# Fitting a Minibinder to a PepSY Protein

An isoleucine sits between two others on an exposed strand of our target, offering a binder both backbone hydrogen bonds and greasy neighbours. The target is a propeptide PepSY and peptidase M4 protein from Methylophaga lonarensis, possibly just one domain of it. The binder has 93 residues.

Target sequence: MAMPGTLALADIDHRAARELRLSGKILPLERIIEVVREVKTGIIIETELEFEKGRYIYEVEILDDDGLVWEIELDAATAEILKIELDD

Starting binder: QNREYSKTLYLDEESTVPDSLAYILGNADDDEGFLKFLDWLGFKVEETDYKKLSADTQEAYVIDGGRKFFVTLDKHEDDDGFMYVDVKIEILN

Computed backbone of the complex, before any changes:
């Protein structure tokens, strides 16, 4: 079951994520990944959906060809890139 | 050092595009489907060594750019009939 008390924490479970997508509150992950690929090349090794300060955020981690891990955060409703930074 | 990542991806049945995640995973239960999924993640696969290859589970060592990974896909269907997949990626170098 979904864990309502954990929505203010890092993770939204997959059933809740699907309901958000079907209701139009977030974009499909495929659309998010299309945008990510436009700005960073590499292997997608992590995806998380979070709710933070009134909006849904996709966090995507990419391992690049040099072995560095990048964190990209996007507004899950619009695919606007909010942050790109090196993640250790 | 090994770093391990896991995630659950919900397959979106509204996607009718042949390259969609739902299409890739729903129409392939063999190495071709696994390789297409790795391509979707951004792997440039040089070599695979399958440890399990079944309809619901794929587990393999994967070589990409001289780097070694262990990748696990474990496909499920929820009570409503929607597919989801648990993905685990372990970086072994």
């Amino acid at each position: 079951m979904a864990m309502p008390g954990t929505l203010a924490l890092a993770d939204i479970d997959h059933r809740a994520a699907r309901e958000l997508r079907l209701s139009g509150k977030i974009l499909p992950l495929e659309r998010i990944i299309e945008v990510v690929r436009e700005v960073k090349t590499g292997i997608i090794i992590e995806t998380e959906l979070e709710f933070e300060k009134g909006r849904y955020i996709y966090e995507v981690e990419i391992l690049d060809d040099d072995g560095l891990v990048w964190e990209i955060e996007l507004d899950a409703a619009t695919a606007e890139i909010l942050k790109i930074e090196l993640d250790d | 050092q090994n770093r391990e990542y896991s995630k659950t991806l919900y397959l979106d049945e509204e996607s009718t595009v042949p390259d969609s995640l739902a299409y890739i995973l729903g129409n392939a239960d063999d190495d071709e489907g696994f390789l297409k999924f790795l391509d979707w993640l951004g792997f440039k696969v040089e070599e695979t060594d399958y440890k399990k290859l079944s309809a619901d589970t794929q587990e393999a060592y994967v070589i990409d750019g001289g780097r070694k990974f262990f990748v696990t896909l474990d496909k499920h269907e929820d009570d409503d009939g929607f597919m989801y997949v648990d993905v685990k990626i372990e970086i072994l170098n």

Every structure and outcome here is a model's prediction, not an experimental result. Each mutant is built on and compared with the best so far, the working design. Replacements are always in the binder, and target residues are marked as such.

## 1. Position 7

Problem: K7, on the binder's first strand, lies against target E46 and T47. Does K7->I make a better or a worse binder?

Solution: A better one, by prediction, and it becomes the working design. I7 rests on target I45 and E46. A nonpolar, strand-friendly side chain probably suits this isoleucine-rich edge better than lysine does.

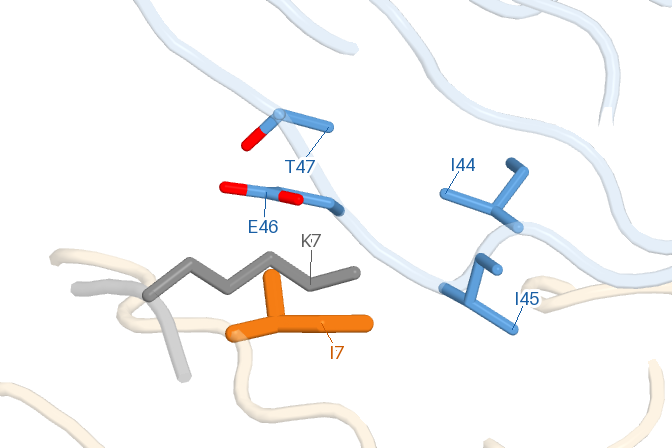
K7->I beside target I44 to T47, with the old side chain gray, the new one orange and target residues blue. Throughout, dashed lines are the polar contacts of just the one model drawn; the text counts only contacts that most of the models share.

## 2. Positions 20, 41, 69 and 79

Problem: Loop residues S20 and D79 graze target E30 and R15 respectively. L41 pairs backbones with target I44, and F69 covers target I43 and L63. True or false: S20->R, L41->V, F69->N and D79->Y together favor binding.

Solution: False; predicted binding is far worse. V41 keeps the backbone bond and R20 still only grazes, while N69 and Y79 find no lasting partner. Uncovering the hydrophobic patch at target I43 and L63 is a plausible cause, though no replacement is isolated.

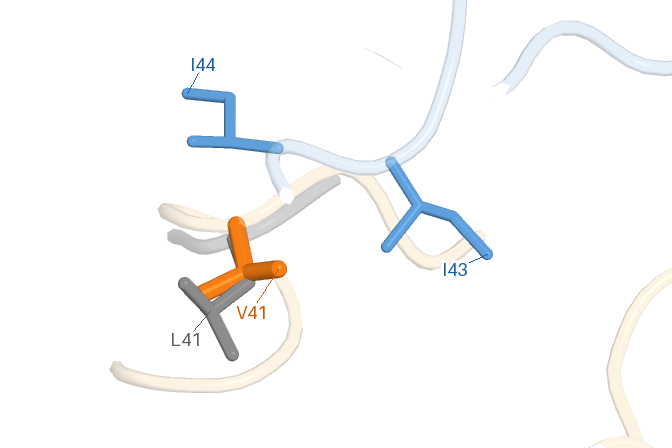
L41->V beside target I43 and I44.

## 3. Position 79

Problem: D79 only just reaches target R15. Could D79->E cost the binder some grip?

Solution: No, the predicted grip stays about the same, and D79 is retained. The longer acid forms a salt bridge with target R15, but an exposed ion pair may gain little over contact with water.

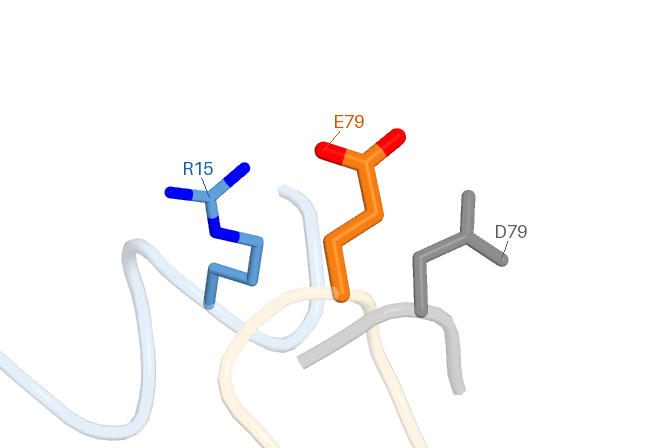
D79->E beside target R15.

## 4. Positions 43, 79, 80 and 91

Problem: F43 touches target I43, and I91 touches target L63. D79 brushes target R15, and D80 forms a salt bridge with it. Do F43->V, D79->Q, D80->Y and I91->V help or hurt?

Solution: They hurt predicted binding. V43 keeps its partner, but V91 hardly reaches its own. Y80 leans on target R15 without pairing charges, and Q79 makes no steady contact. Thinner packing and lost acids could both contribute.

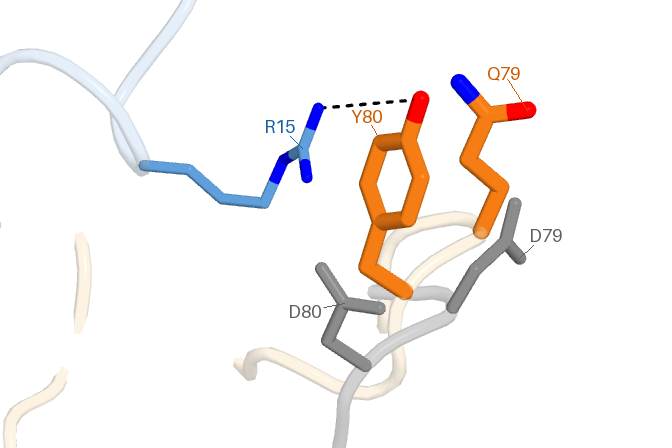
D80->Y and D79->Q beside target R15.

## 5. Position 42

Problem: The binder's G42, in the loop after its second helix, skims target R37, G42 and I43. True or false: G42->L favors binding.

Solution: False; the prediction is far worse. L42 reaches target I33, R37 and I44, but the binder's W40 loses its hydrogen bond to target R37, and L21 its packing against target E30. This turn probably needs glycine's small size or backbone freedom.

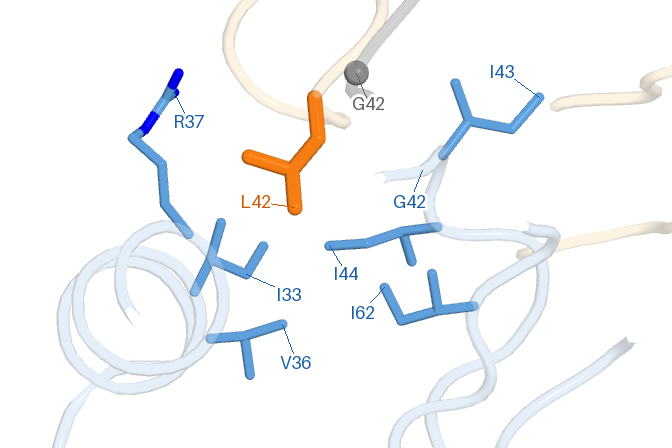
G42->L among target I33, V36, R37, G42, I43, I44 and I62.

## 6. Positions 7, 9, 48 and 65

Problem: I7 rests on target I45 and E46, L9 grazes target L29, and T48 and G65 have no steady partner. Could I7->M, L9->F, T48->I and G65->K loosen the grip?

Solution: No, the predicted grip tightens, and all four enter the working design. M7 stretches along target I44 to T47, F9 meets target L29 and I33, and K65 lies against target D65. I48 stays off the interface. Fuller packing between the target's strand and helix may explain the gain, but the credit belongs to the group.

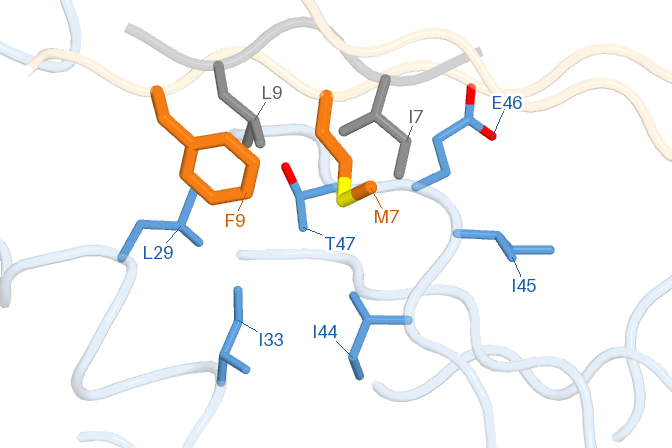
I7->M and L9->F beside target L29, I33 and I44 to T47.

## 7. Positions 6, 21, 41 and 79

Problem: S6 hydrogen-bonds to target E46 and T47, L21 holds target E30, and L41's backbone bonds to target R37 and I44. D79 now pairs with target R15. Do S6->G, L21->I, L41->H and D79->H make a better or a worse binder?

Solution: A worse one, the model predicts. G6 bonds to the backbone of target I45 instead, and I21 and H79 lose their partners. H41 keeps target I44 but not R37. Glycine may loosen the strand pairing, though the blame cannot be divided.

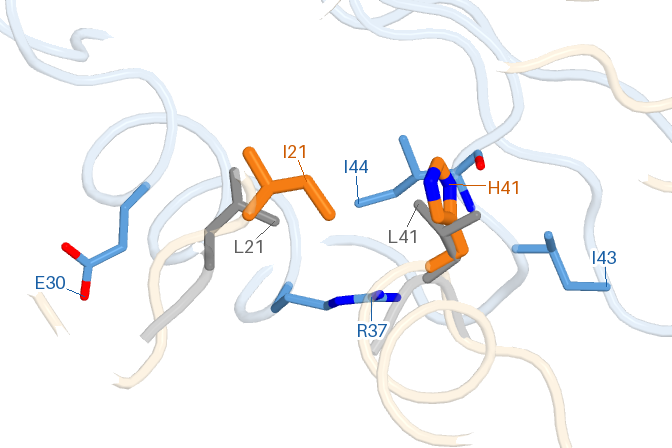
L41->H and L21->I with target E30, R37, I43 and I44.

## 8. Position 82

Problem: F82, on the binder's last strand, lies against target R18. True or false: F82->Y favors binding.

Solution: False; predicted binding is essentially unaffected, so F82 stays. Y82 touches the same arginine, and the added hydroxyl apparently offers little.

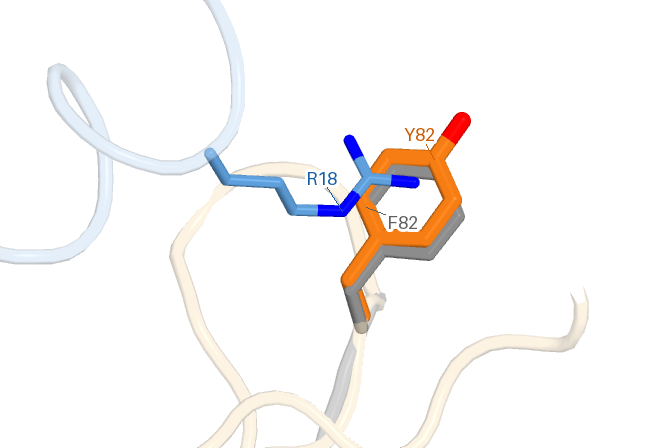
F82->Y beside target R18.

## 9. Position 76

Problem: H76, on the fourth strand, has no lasting contact with the target. Could H76->W cost some grip?

Solution: No, the computed grip is much as before, and H76 remains. W76 reaches target H14, but the binder's Y10 leaves it, so one contact may simply displace another.

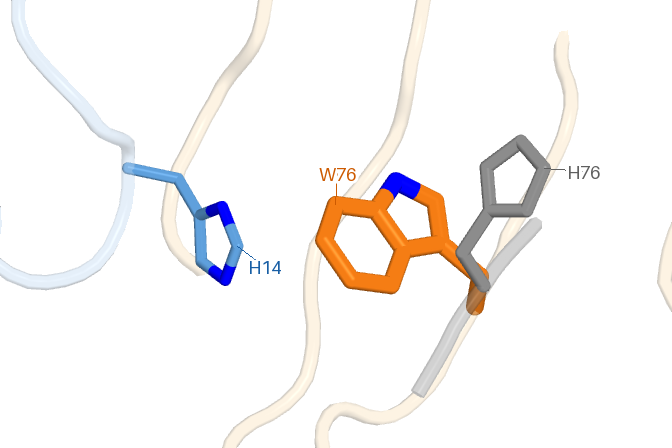
H76->W beside target H14.

## 10. Positions 3, 6, 67 and 82

Problem: R3 forms a salt bridge with target D88, and S6 bonds to target E46 and T47. R67 holds target L63 and the backbone of D64, while F82 meets target R18. Do R3->N, S6->H, R67->I and F82->W help or hurt?

Solution: Neither; the prediction is comparable, and none is kept. H6 preserves the backbone bonds, and W82 stays on target R18. N3 loses the bridge and I67 makes only glancing contact, so both arginines look dispensable, unless other changes compensate.

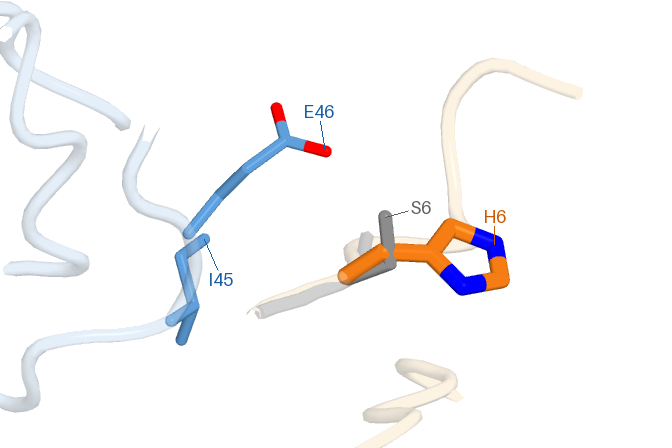
S6->H beside target I45 and E46.

## 11. Position 7

Problem: M7 runs along target I44 to T47. True or false: M7->L favors binding.

Solution: False; it is predicted to weaken binding. L7 keeps target I44 to E46 but misses T47, and the binder's S6 loses its bond to target E46. Both side chains are greasy, so methionine's longer, unbranched shape probably makes the difference.

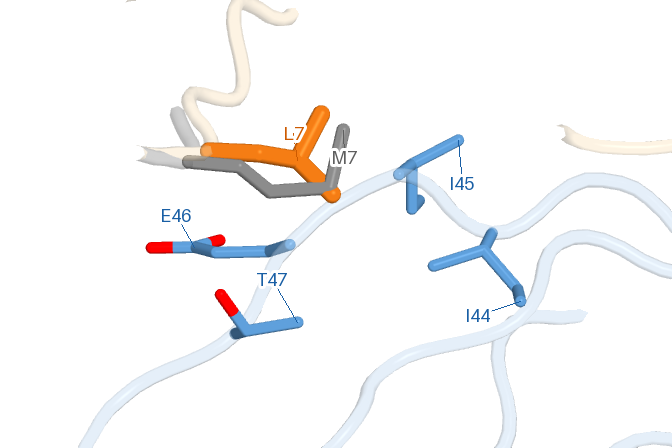
M7->L beside target I44 to T47.

## 12. Positions 3, 7, 39 and 82

Problem: R3 pairs with target D88, M7 spans target I44 to T47, D39 has no steady partner, and F82 meets target R18. Could R3->D, M7->H, D39->L and F82->V loosen the grip?

Solution: Yes, the predicted grip loosens sharply. D3 loses the bridge, L39 skims target R37, and V82 still touches target R18. H7 hydrogen-bonds to the target's backbone but misses its T47. A polar ring in methionine's place is a reasonable suspect, though it is not tested alone.

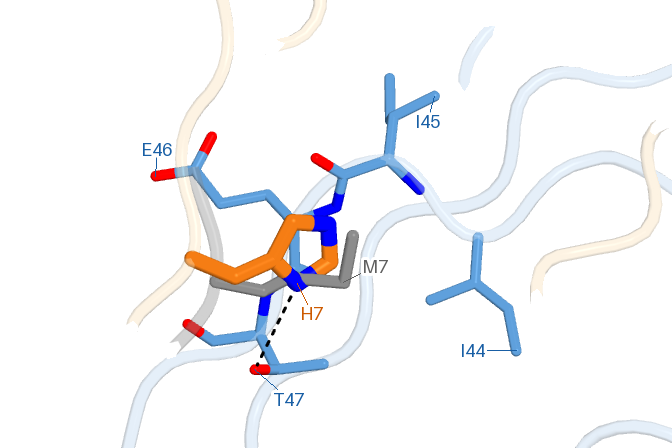
M7->H beside target I44 to T47.

## 13. Positions 43, 67, 78 and 91

Problem: F43 touches target I43, R67 and I91 share target L63, and D78 brushes target R15. Do F43->H, R67->E, D78->A and I91->S make a better or a worse binder?

Solution: A far worse one, by prediction. H43 stays on target I43, but E67, A78 and S91 all disengage. Together the replacements strip cover from target L63 and put an acid near target D64 and D65, both likely costs.

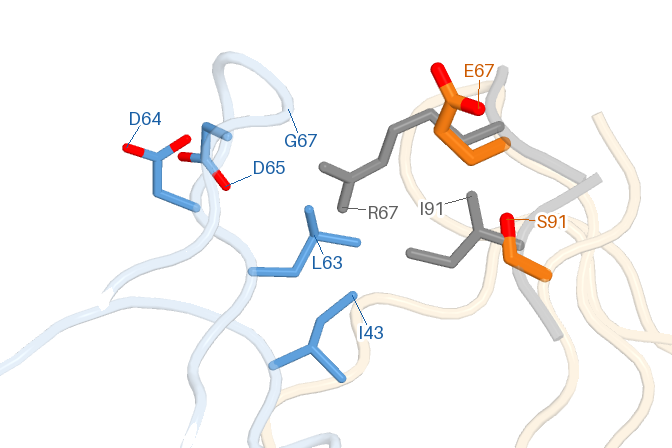
R67->E and I91->S with target I43, L63, D64, D65 and G67.

## 14. Position 69

Problem: F69, on the fourth strand, covers target I43 and L63. True or false: F69->M favors binding.

Solution: False; modelled binding hardly changes, and F69 stays. M69 covers the same patch, suggesting that nonpolar bulk matters here more than a ring.

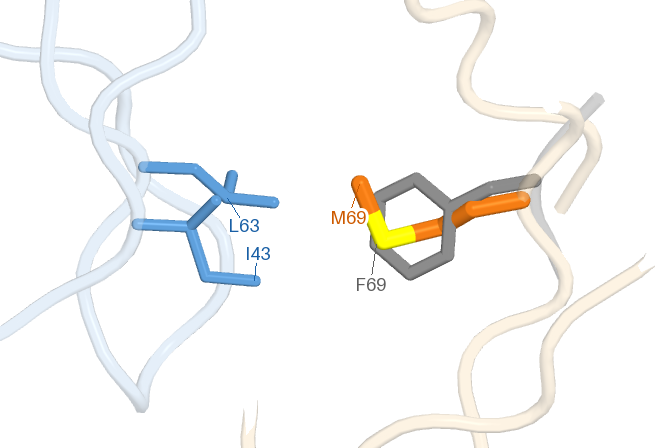
F69->M beside target I43 and L63.

## 15. Positions 5, 10, 43 and 67

Problem: Y5 touches target I45, E46 and E61, and Y10 touches target H14, R15 and R18. F43 meets target I43, while R67 holds target L63 and D64. Could Y5->F, Y10->F, F43->L and R67->K cost some grip?

Solution: Yes, the predicted grip loosens. F5 loses target E61, and F10 trades the target's arginines for its A17. L43 keeps its partner, while K67 merely skims target D65 and G67. The tyrosine hydroxyls may suit these charged surroundings, but no single cause is established.

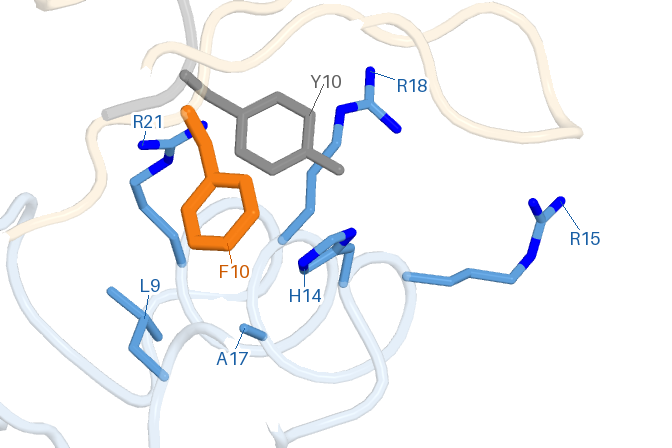
Y10->F among target L9, H14, R15, A17, R18 and R21.

## 16. Position 78

Problem: D78, on the fourth strand, lightly touches target R15. Does D78->Q help or hurt?

Solution: Neither, in the prediction, so D78 stays. Q78 settles against target R15 while the binder's Y10 leaves it, perhaps an even exchange.

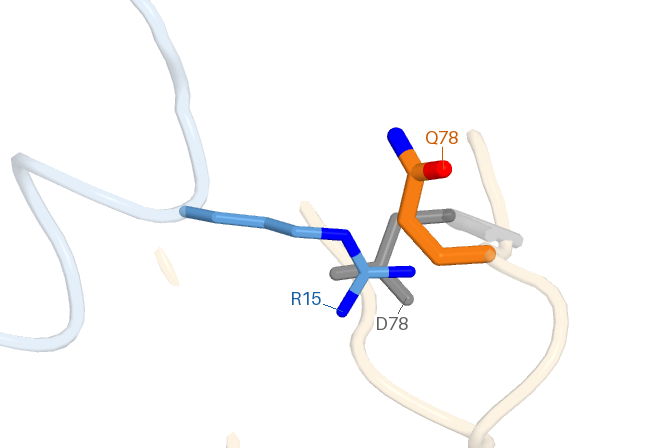
D78->Q beside target R15.

## 17. Position 64

Problem: The binder's D64, on its third strand, grazes target I43. True or false: D64->E favors binding.

Solution: False; predicted binding is about level, and the replacement is dropped. E64 approaches the like charge of target D65, but any repulsion seems mild at this edge.

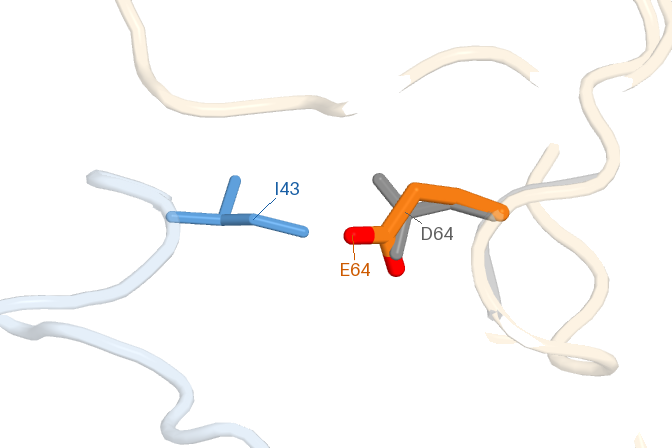
D64->E beside target I43.

## What the target wants

The best design is mutant 6, carrying K7->M, L9->F, T48->I and G65->K relative to the start. Its predicted binding is far better than the starting binder's, and its interface is modelled with confidence.

Final binder: QNREYSMTFYLDEESTVPDSLAYILGNADDDEGFLKFLDWLGFKVEEIDYKKLSADTQEAYVIDKGRKFFVTLDKHEDDDGFMYVDVKIEILN

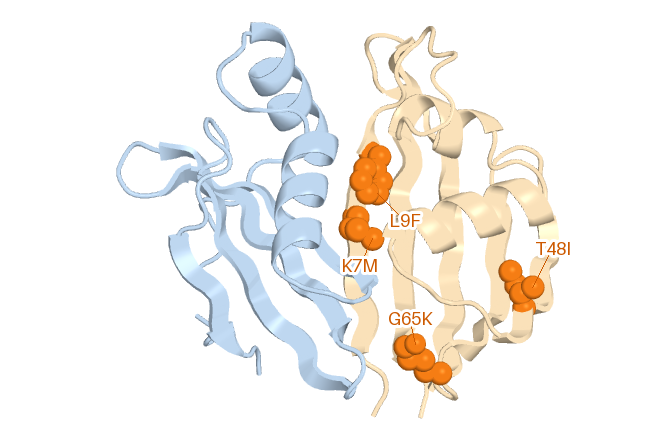
The final complex, with the target pale blue, the binder pale orange and side chains that differ from the start as orange spheres.

The predictions favor backbone pairing with the target's I44 to T47 strand through binder positions 6 and 41, backed by nonpolar packing. Position 7 prefers methionine to leucine and isoleucine to lysine. The best design also sets F9 against target L29 and I33, and W40 against target I33.

Target I43 and L63 appear to want hydrophobic cover from binder positions 43, 69 and 91, with phenylalanine or methionine serving at 69. Aromatics at binder positions 10, 82 and 84 line target H14 and R18, while extra contacts with target R15 bring no predicted gain.

Above all, the predictions favor leaving the binder's G42 alone, since leucine there is costly despite touching more of the target. On the less certain evidence of combined replacements, they also argue against glycine at 6, polar residues at 7, 69 or 91, and an acid at 67.